User: The surface this binder covers runs from a helix, across neighbouring loops, onto several strands of a nuclear transport factor 2 family protein from Alphaproteobacteria. The binder is a 63-residue minibinder.

Target: MTASGYITRACAGAAIMASFLTIGSIAHDAKMEALEAANIKKAIYCMDLLENKLDVDKAAEECFGEPYIQHHPRLEDGRDAVIALFRARAKKYPHYSAHIVRSSASGDLVWLHMHVKRSPEERGGAAVNIFRMKDGKMVEHWGVAMPVPETSKNDNGMF

Starting design: MSEEKRKLIESLKRIEKSLEEFVEESERKGDLGPVPGGFRLDYEDMKDALEEVKERLKELESE

Predicted structure:
């Protein structure tokens, strides 16, 4: 067999292998995108329950998994701590609202960029909440927030 | 008392202790205002959560 014949077979073998890898990659990407889309939809539904509808009991049942891993330094691990906070907030701020400005997912993680207000009159805060999703439930959380200031060095807004 | 209820009471007692410690330390230090870079989970939010946990424990333990 000549060197030319060997190179031709190697190229044909590589093309077949690349085709199988491409098909497998497309199927994996489609499955992952479907999961990511479902996770975004569920995370938005849950935050709407918690921060707009203020239906903490329904969210406690439908939205929080076990174990629930907390990374915010002011909250204990477990779902009971964050649920207690949401109950207190709903009681104190019956007009609490959250607008999800944009969202993204990567694997089992969801990012929600949110404009939150404790009352309609305030400027509110900018928040990024990150959730790990498992079986349609939030099982891990990271979060940062800051107030929307009265003034800014630019004219673009925070959202 | 159900096992689920017992677990919840135990969890809330741990949370109560943690919140009491945070509130007491904040008050001792005079650290009662908004946290720089923070909008939520400030002193008042933690104090409100503490009162909610105390209320839930009172209800659960009286059932």
């Amino acid at each position: 067999m000549t060197a030319s014949g060997y190179i031709t077979r190697a190229c044909a073998g590589a093309a077949i292998m690349a085709s199988f890898l491409t098909i497998g990659s497309i199927a994996h990407d489609a499955k992952m995108e479907a999961l990511e889309a479902a996770n975004i939809k569920k995370a938005i539904y849950c935050m709407d329950l918690l921060e707009n509808k203020l239906d903490v009991d329904k969210a406690a049942e439908e939205c929080f998994g076990e174990p629930y891993i907390q990374h915010h330094p002011r909250l204990e691990d477990g779902r009971d701590a964050v649920i207690a906070l949401f109950r207190a907030r709903a009681k104190k701020y019956p007009h609490y609202s959250a607008h999800i400005v944009r969202s993204s997912a990567s694997g089992d993680l969801v990012w929600l960029h949110m404009h939150v207000k404790r009352s309609p009159e305030e400027r509110g805060g900018a928040a990024v909440n990150i959730f790990r999703m498992k079986d349609g439930k939030m099982v891990e959380h990271w979060g940062v927030a800051m107030p929307v200031p009265e003034t800014s060095k630019n004219d673009n807004g925070m959202f | 008392m159900s096992e689920e209820k017992r677990k919840l009471i135990e969890s809330l007692k741990r949370i109560e202790k943690s919140l009491e410690e945070f509130v007491e330390e904040s008050e001792r230090k005079g650290d009662l205002g908004p946290v720089p870079g923070g909008f939520r989970l400030d002193y008042e939010d933690m104090k409100d959560a503490l009162e909610e946990v105390k209320e839930r424990l009172k209800e659960l333990e009286s059932e």

How does it sit there?

Advisor: Binder helix 1 lies along target R74, E76 and D80, helix 2 faces the target helix around L85 to K92, and the loop between them reaches the strands. All structures and outcomes here are computed predictions, with no lab measurement behind them. Each variant is compared with the working design, the best so far.

User: In binder helix 2, M46 rests against target R74. What does M46F do?

Advisor: It ranks lower. Phenylalanine still lies against R74, so the contacts leave the drop unexplained.

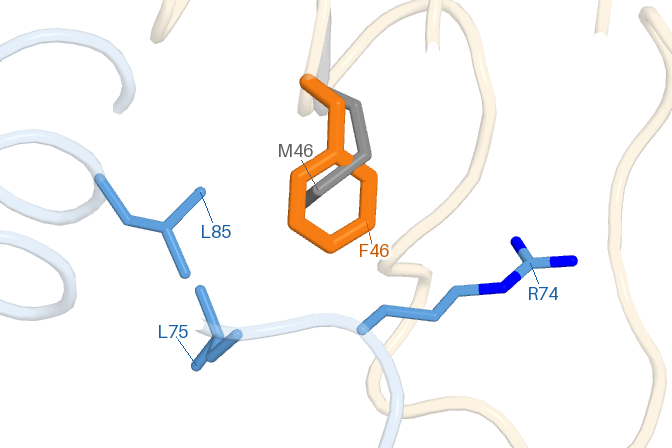
M46F is shown near target R74, L75 and L85, with the old side chain gray, the new one orange and target residues blue. Throughout, dashed lines are the polar contacts of just the one model drawn; the discussion ignores those that don't recur across predictions.

User: In helix 1, S11 hydrogen-bonds to target D80, while S18 touches and hydrogen-bonds to target E76. What about S11H with S18H?

Advisor: The pair ranks far lower, with no reliable placement on the target. Histidine may be too bulky at one of these sites, but neither mutation can be singled out.

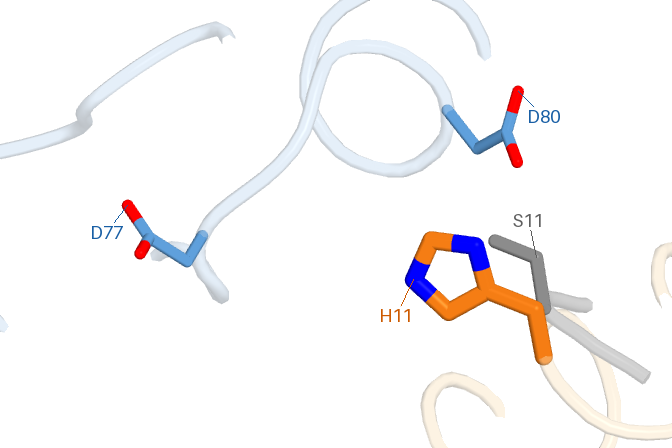
S11H is shown with target D77 and D80.

User: Next is L41V with E52Y. Loop residue L41 contacts target H72, L75 and L85, and its backbone hydrogen-bonds to R74. In helix 2, E52 lies against target R87 and A88 and forms a salt bridge with K91.

Advisor: This variant ranks lower. V41 makes no lasting contact, and Y52 covers target A84, R87 and A88 without the salt bridge. Either loss could be responsible.

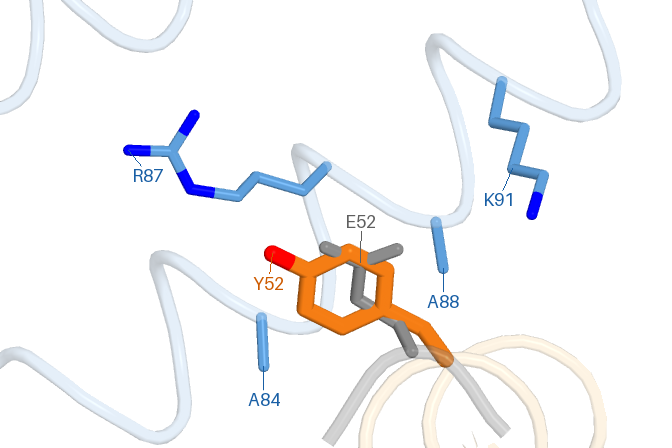
E52Y is shown with target A84, R87, A88 and K91.

User: Loop residue F39 lies across target V116, R118, G124, G125 and A145 to P147. How does F39I fare?

Advisor: It comes out lower. Isoleucine only grazes target H72 and A145, which suggests this broad patch suits a flat ring better than a short, branched side chain.

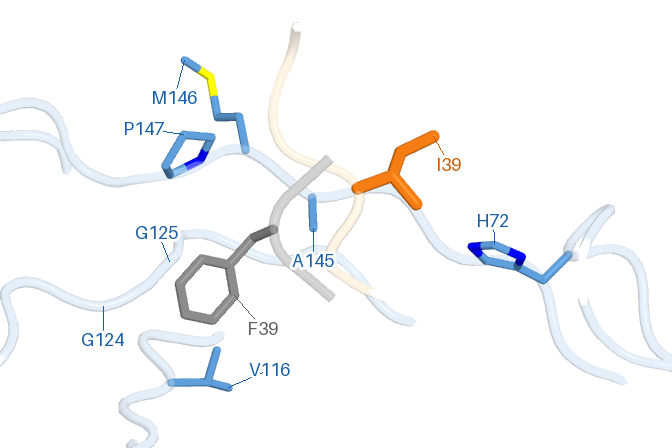
F39I is shown with target H72, V116, G124, G125, A145, M146 and P147.

User: Back to binder E52, beside target R87 and K91. What happens with E52R?

Advisor: The design ranks far lower, and its position on the target becomes uncertain. The likely cause is losing the salt bridge while adding a positive charge to a positive patch.

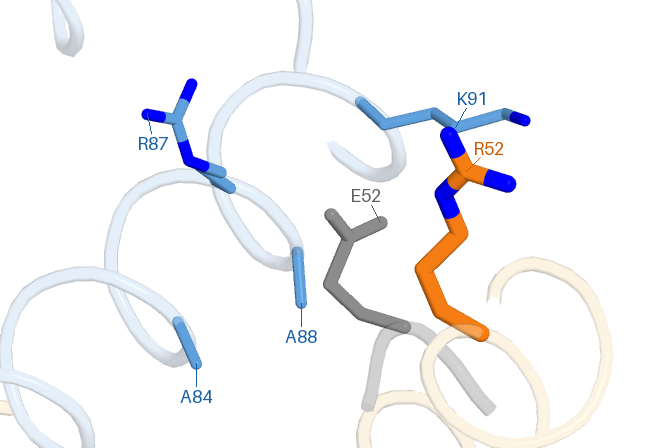
E52R is shown with target A84, R87, A88 and K91.

User: And E52M, an uncharged replacement for that same partner of target K91?

Advisor: It also ranks far lower, again without a dependable pose. Repulsion cannot explain this one, so the acid itself seems to matter, though why the tyrosine variant fell less is unclear.

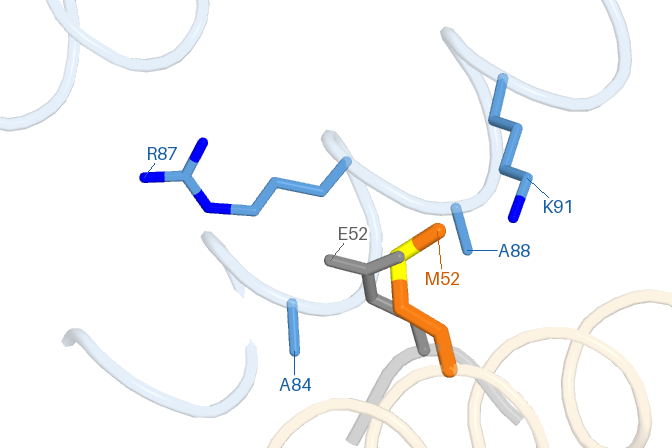
E52M is shown with target A84, R87, A88 and K91.

User: Loop residue G38 brushes target A145 to P147, and Y43 in helix 2 brushes target R74. What do G38E and Y43D do together?

Advisor: They rank lower. Neither acid finds a stable partner, the binder shifts, and its F39 leaves target V116, R118 and G124. The loop may need glycine's flexibility, but Y43D could equally be the cause.

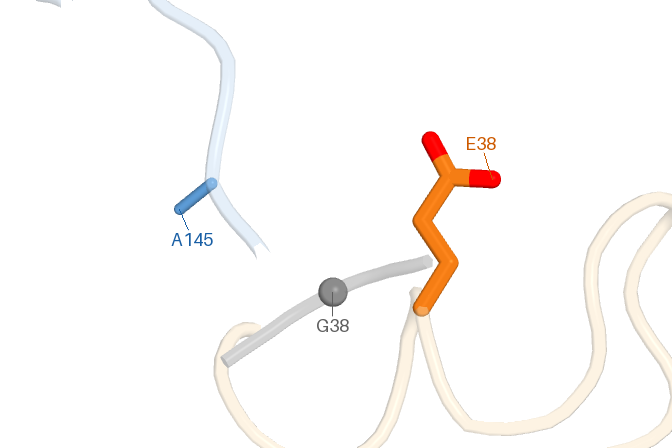
G38E is shown with target A145.

User: Neighbouring G37 lightly touches target A145 and M146. What about G37L?

Advisor: That ranks lower too. Leucine reaches target P147, but the pose moves, pulling binder F39 off V116 and R118 and breaking binder S18's hydrogen bond to E76. The added bulk probably displaces more than it contributes.

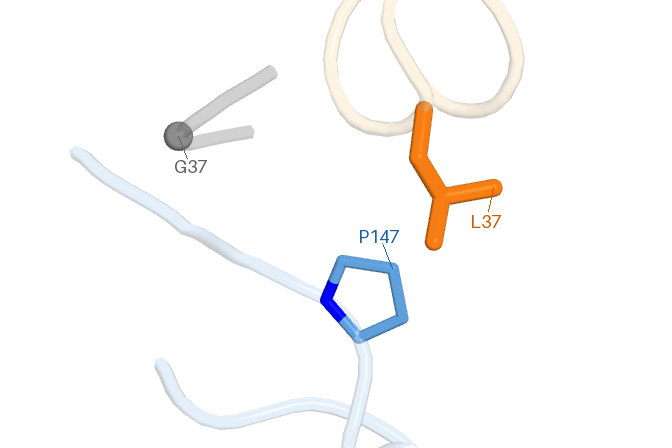
G37L is shown near target P147, with the old binder laid onto the new pose.

User: D45 in helix 2 has only a glancing contact with target L85. Does D45N change anything?

Advisor: Yes, it ranks lower. Asparagine touches L85 just as lightly, yet the binder moves and its F39 loses target V116, R118 and G124. The local contacts do not explain why.

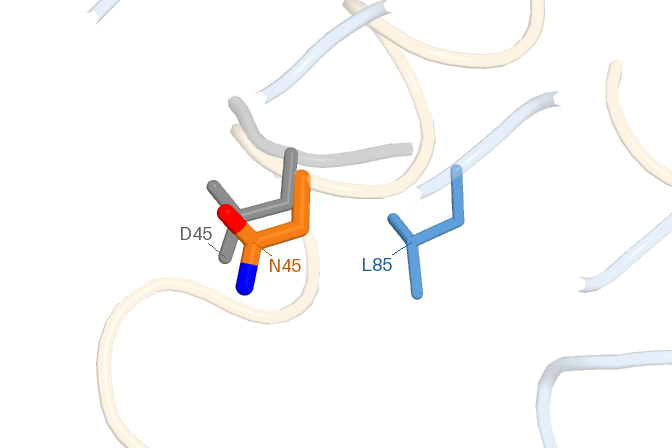
D45N is shown with target L85.

User: Loop residue R40 forms a salt bridge with target E51 and a hydrogen bond with Y96, and sits near the like charge of R89. How does R40Y do?

Advisor: It ranks far higher and becomes the working design. The pose shifts, and Y40 takes over the patch binder F39 occupied: target V116, R118, G124, G125 and A145 to P147. It also hydrogen-bonds to R118 and the backbone of G124, while binder V35 gains target R74 and the backbone of P36 bonds to target H72. Tyrosine probably suits the site by combining a broad ring with a polar tip, and removing the charge near R89 may help.

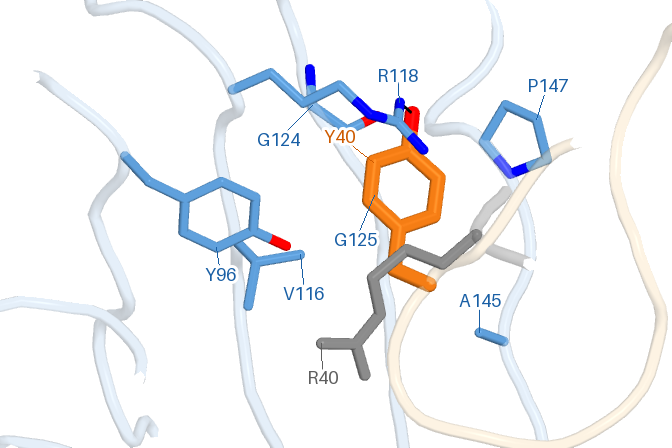
R40Y is shown with target Y96, V116, R118, G124, G125, A145 and P147.

User: With Y40 covering that patch around target R118, what does Y40S do?

Advisor: It ranks lower. Serine scarcely reaches R118, binder F39 returns to its former patch, and the loop loses backbone bonds to target H72. Serine also removes the original charge, so the ring appears important to the new arrangement.

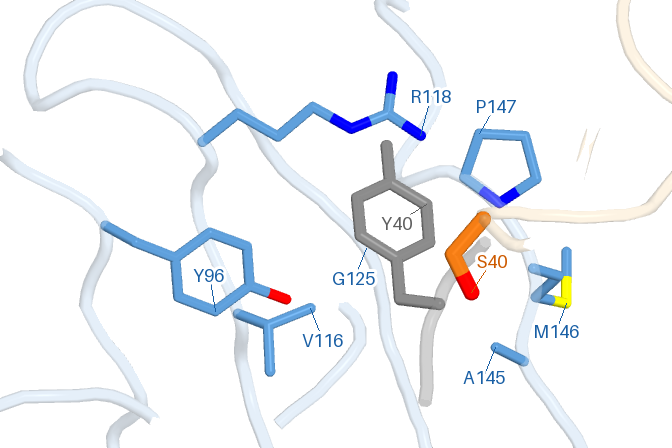
Y40S is shown with target Y96, V116, R118, G125, A145, M146 and P147.

User: In the working design, S11 hydrogen-bonds to target D80, and L41 contacts target H72 and L85. What about S11H with L41I?

Advisor: Together they rank lower. Both keep those contacts, but binder G38 loses a backbone bond to target G143, and binder E52 comes off A88. The loop may be slightly distorted, though neither mutation is isolated.

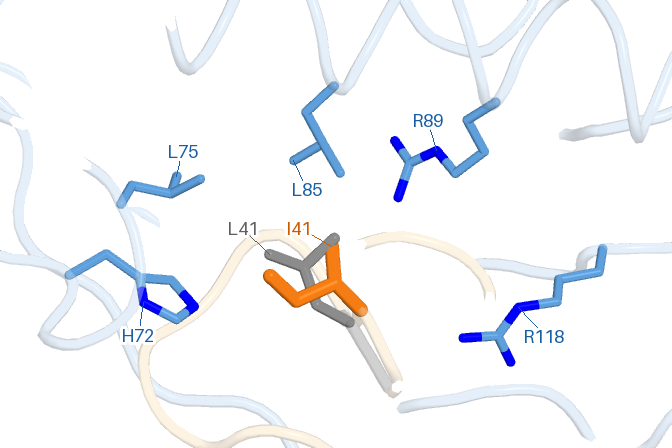
L41I is shown with target H72, L75, L85, R89 and R118.

User: K7 and R14 in helix 1 have no consistent contact with the target. How do K7R and R14K fare together?

Advisor: This variant ranks higher, and both mutations join the working design. R7 forms a salt bridge with target D80, and K14 forms one with E76. The charges are unchanged, so the gain plausibly comes from better reach or geometry, with each mutation's share unknown.

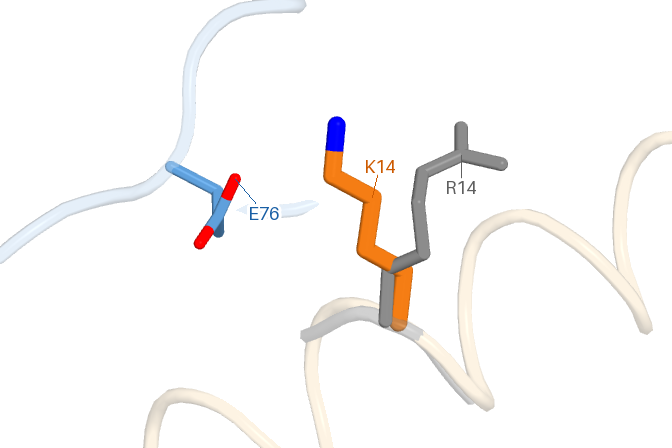
R14K is shown with target E76.

User: Binder L41 still sits against target H72 and L85. What does L41T do?

Advisor: It ranks lower. Threonine holds no lasting contact, the pose shifts, and binder P34, V35 and P36 lose contacts with the target. Valine, isoleucine and threonine all branch next to the backbone, which may suit this loop poorly, though only threonine appears as a single mutation.

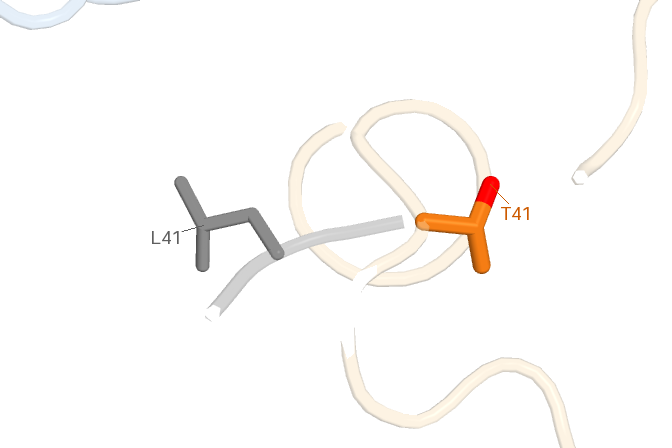
L41T is shown with the old binder laid onto the new pose and no target residue close enough to draw.

User: Binder F39 now sits among target M47, L75, V82, F86, N129, F131 and H141, with backbone hydrogen bonds to R89 and N129. What about F39Q?

Advisor: The variant ranks far lower. Glutamine merely skims target A145, and the binder shifts, losing loop contacts with H72, R74 and P147. A polar amide is probably a poor substitute for a ring in this largely hydrophobic pocket.

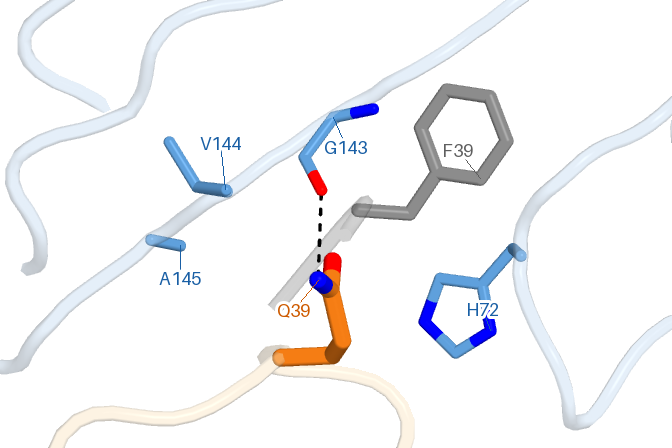
F39Q is shown with target H72, G143, V144 and A145, with the old binder laid onto the new pose.

User: And I15L with F39V? I15 in helix 1 contacts target E76, D80 and A81, while F39 fills that pocket.

Advisor: These rank far lower. L15 keeps E76 and A81, but V39 lies outside the pocket, on target M146 and P147, and the shifted binder loses K14's salt bridge. Valine may be too small to anchor the loop, although I15L could contribute.

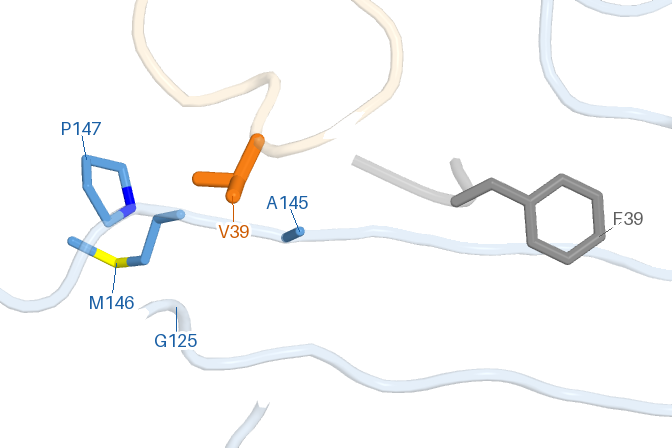
F39V is shown with target G125, A145, M146 and P147, with the old binder laid onto the new pose.

User: Loop residue P34 touches target P147, and binder M46 rests on target R74. What do P34F and M46Y do?

Advisor: They rank about level with the working design, which stays as it is. F34 covers target A145 to P147, while Y46 contacts R74 and L75 and hydrogen-bonds to R74's backbone. Binder P36 and Y40 lose backbone bonds, however, so gains and losses may cancel.

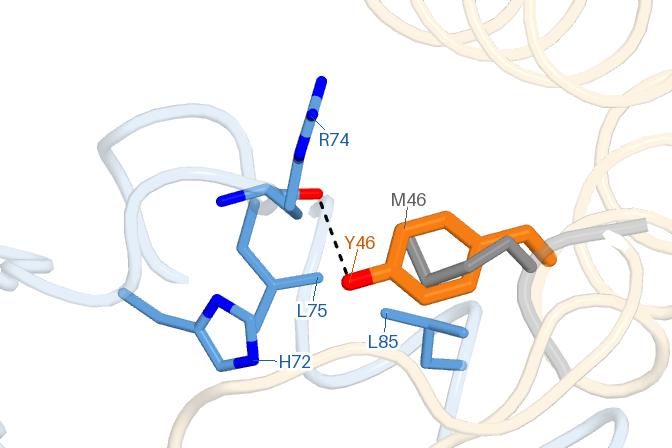
M46Y is shown with target H72, R74, L75 and L85.

User: F22 in helix 1 also lies against target R74. How does F22D fare?

Advisor: It ranks far lower, even though aspartate forms a salt bridge with R74. The binder loop loses contact with target P147 and backbone bonds to H72 and G143. The ring's packing, perhaps also within the binder, seems worth more than the charge pair.

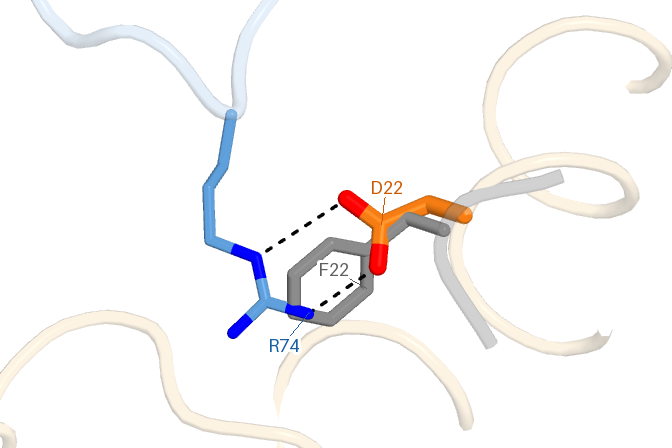
F22D is shown with target R74.

User: A49 in helix 2 touches target L85. What does A49M do?

Advisor: It ranks higher and is carried forward. Methionine reaches target L75, A81, A84 and L85, while binder L8 gains contact with D80 and F39 with L85. The long, flexible side chain likely fills hydrophobic space that alanine leaves empty.

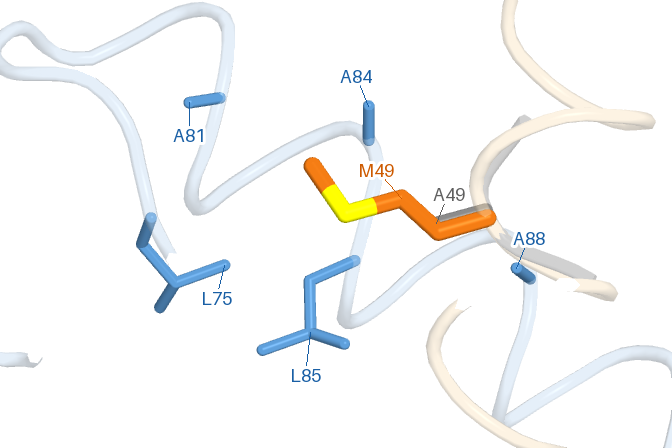
A49M is shown with target L75, A81, A84, L85 and A88.

User: Which design is best overall?

Advisor: The one carrying K7R, R14K, R40Y and A49M. It ranks far higher than the start, and its interface is predicted with confidence.

Final design: MSEEKRRLIESLKKIEKSLEEFVEESERKGDLGPVPGGFYLDYEDMKDMLEEVKERLKELESE

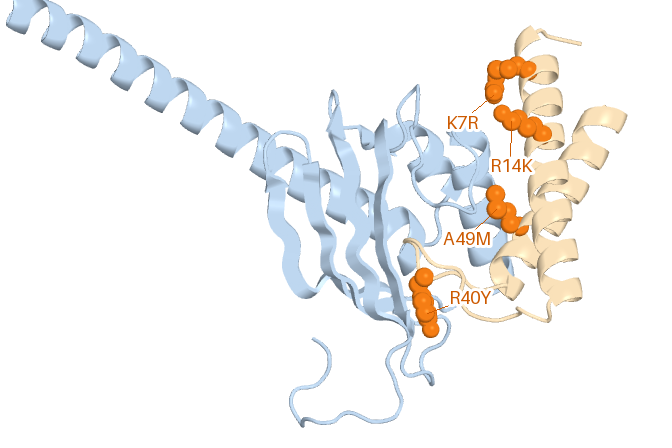
The whole final complex is shown with the target pale blue, the binder pale orange and side chains that differ from the start as orange spheres.

User: So what does this target want from a binder?

Advisor: The predictions favor neighbouring aromatic residues in the binder loop: F39 in the pocket lined by target M47, F86 and F131, and Y40 on the patch around V116 and R118. They also favor leucine at 41 and glycines at 37 and 38, whose backbones bond to target A145 and G143 in the final model.

On helix 1, they favor R7 and K14 together, facing target D80 and E76, with small polar residues at 11 and 18 and a ring at 22 against target R74. On helix 2, they favor methionine at 49 against target L75 and L85, and acids at 45 and 52, paired with target R118 and K91.

They weigh against shrinking either loop ring, adding bulk at 37, putting threonine at 41 or removing the acid at 52. As F22D shows, a new salt bridge does not guarantee stronger predicted binding when it costs contacts elsewhere.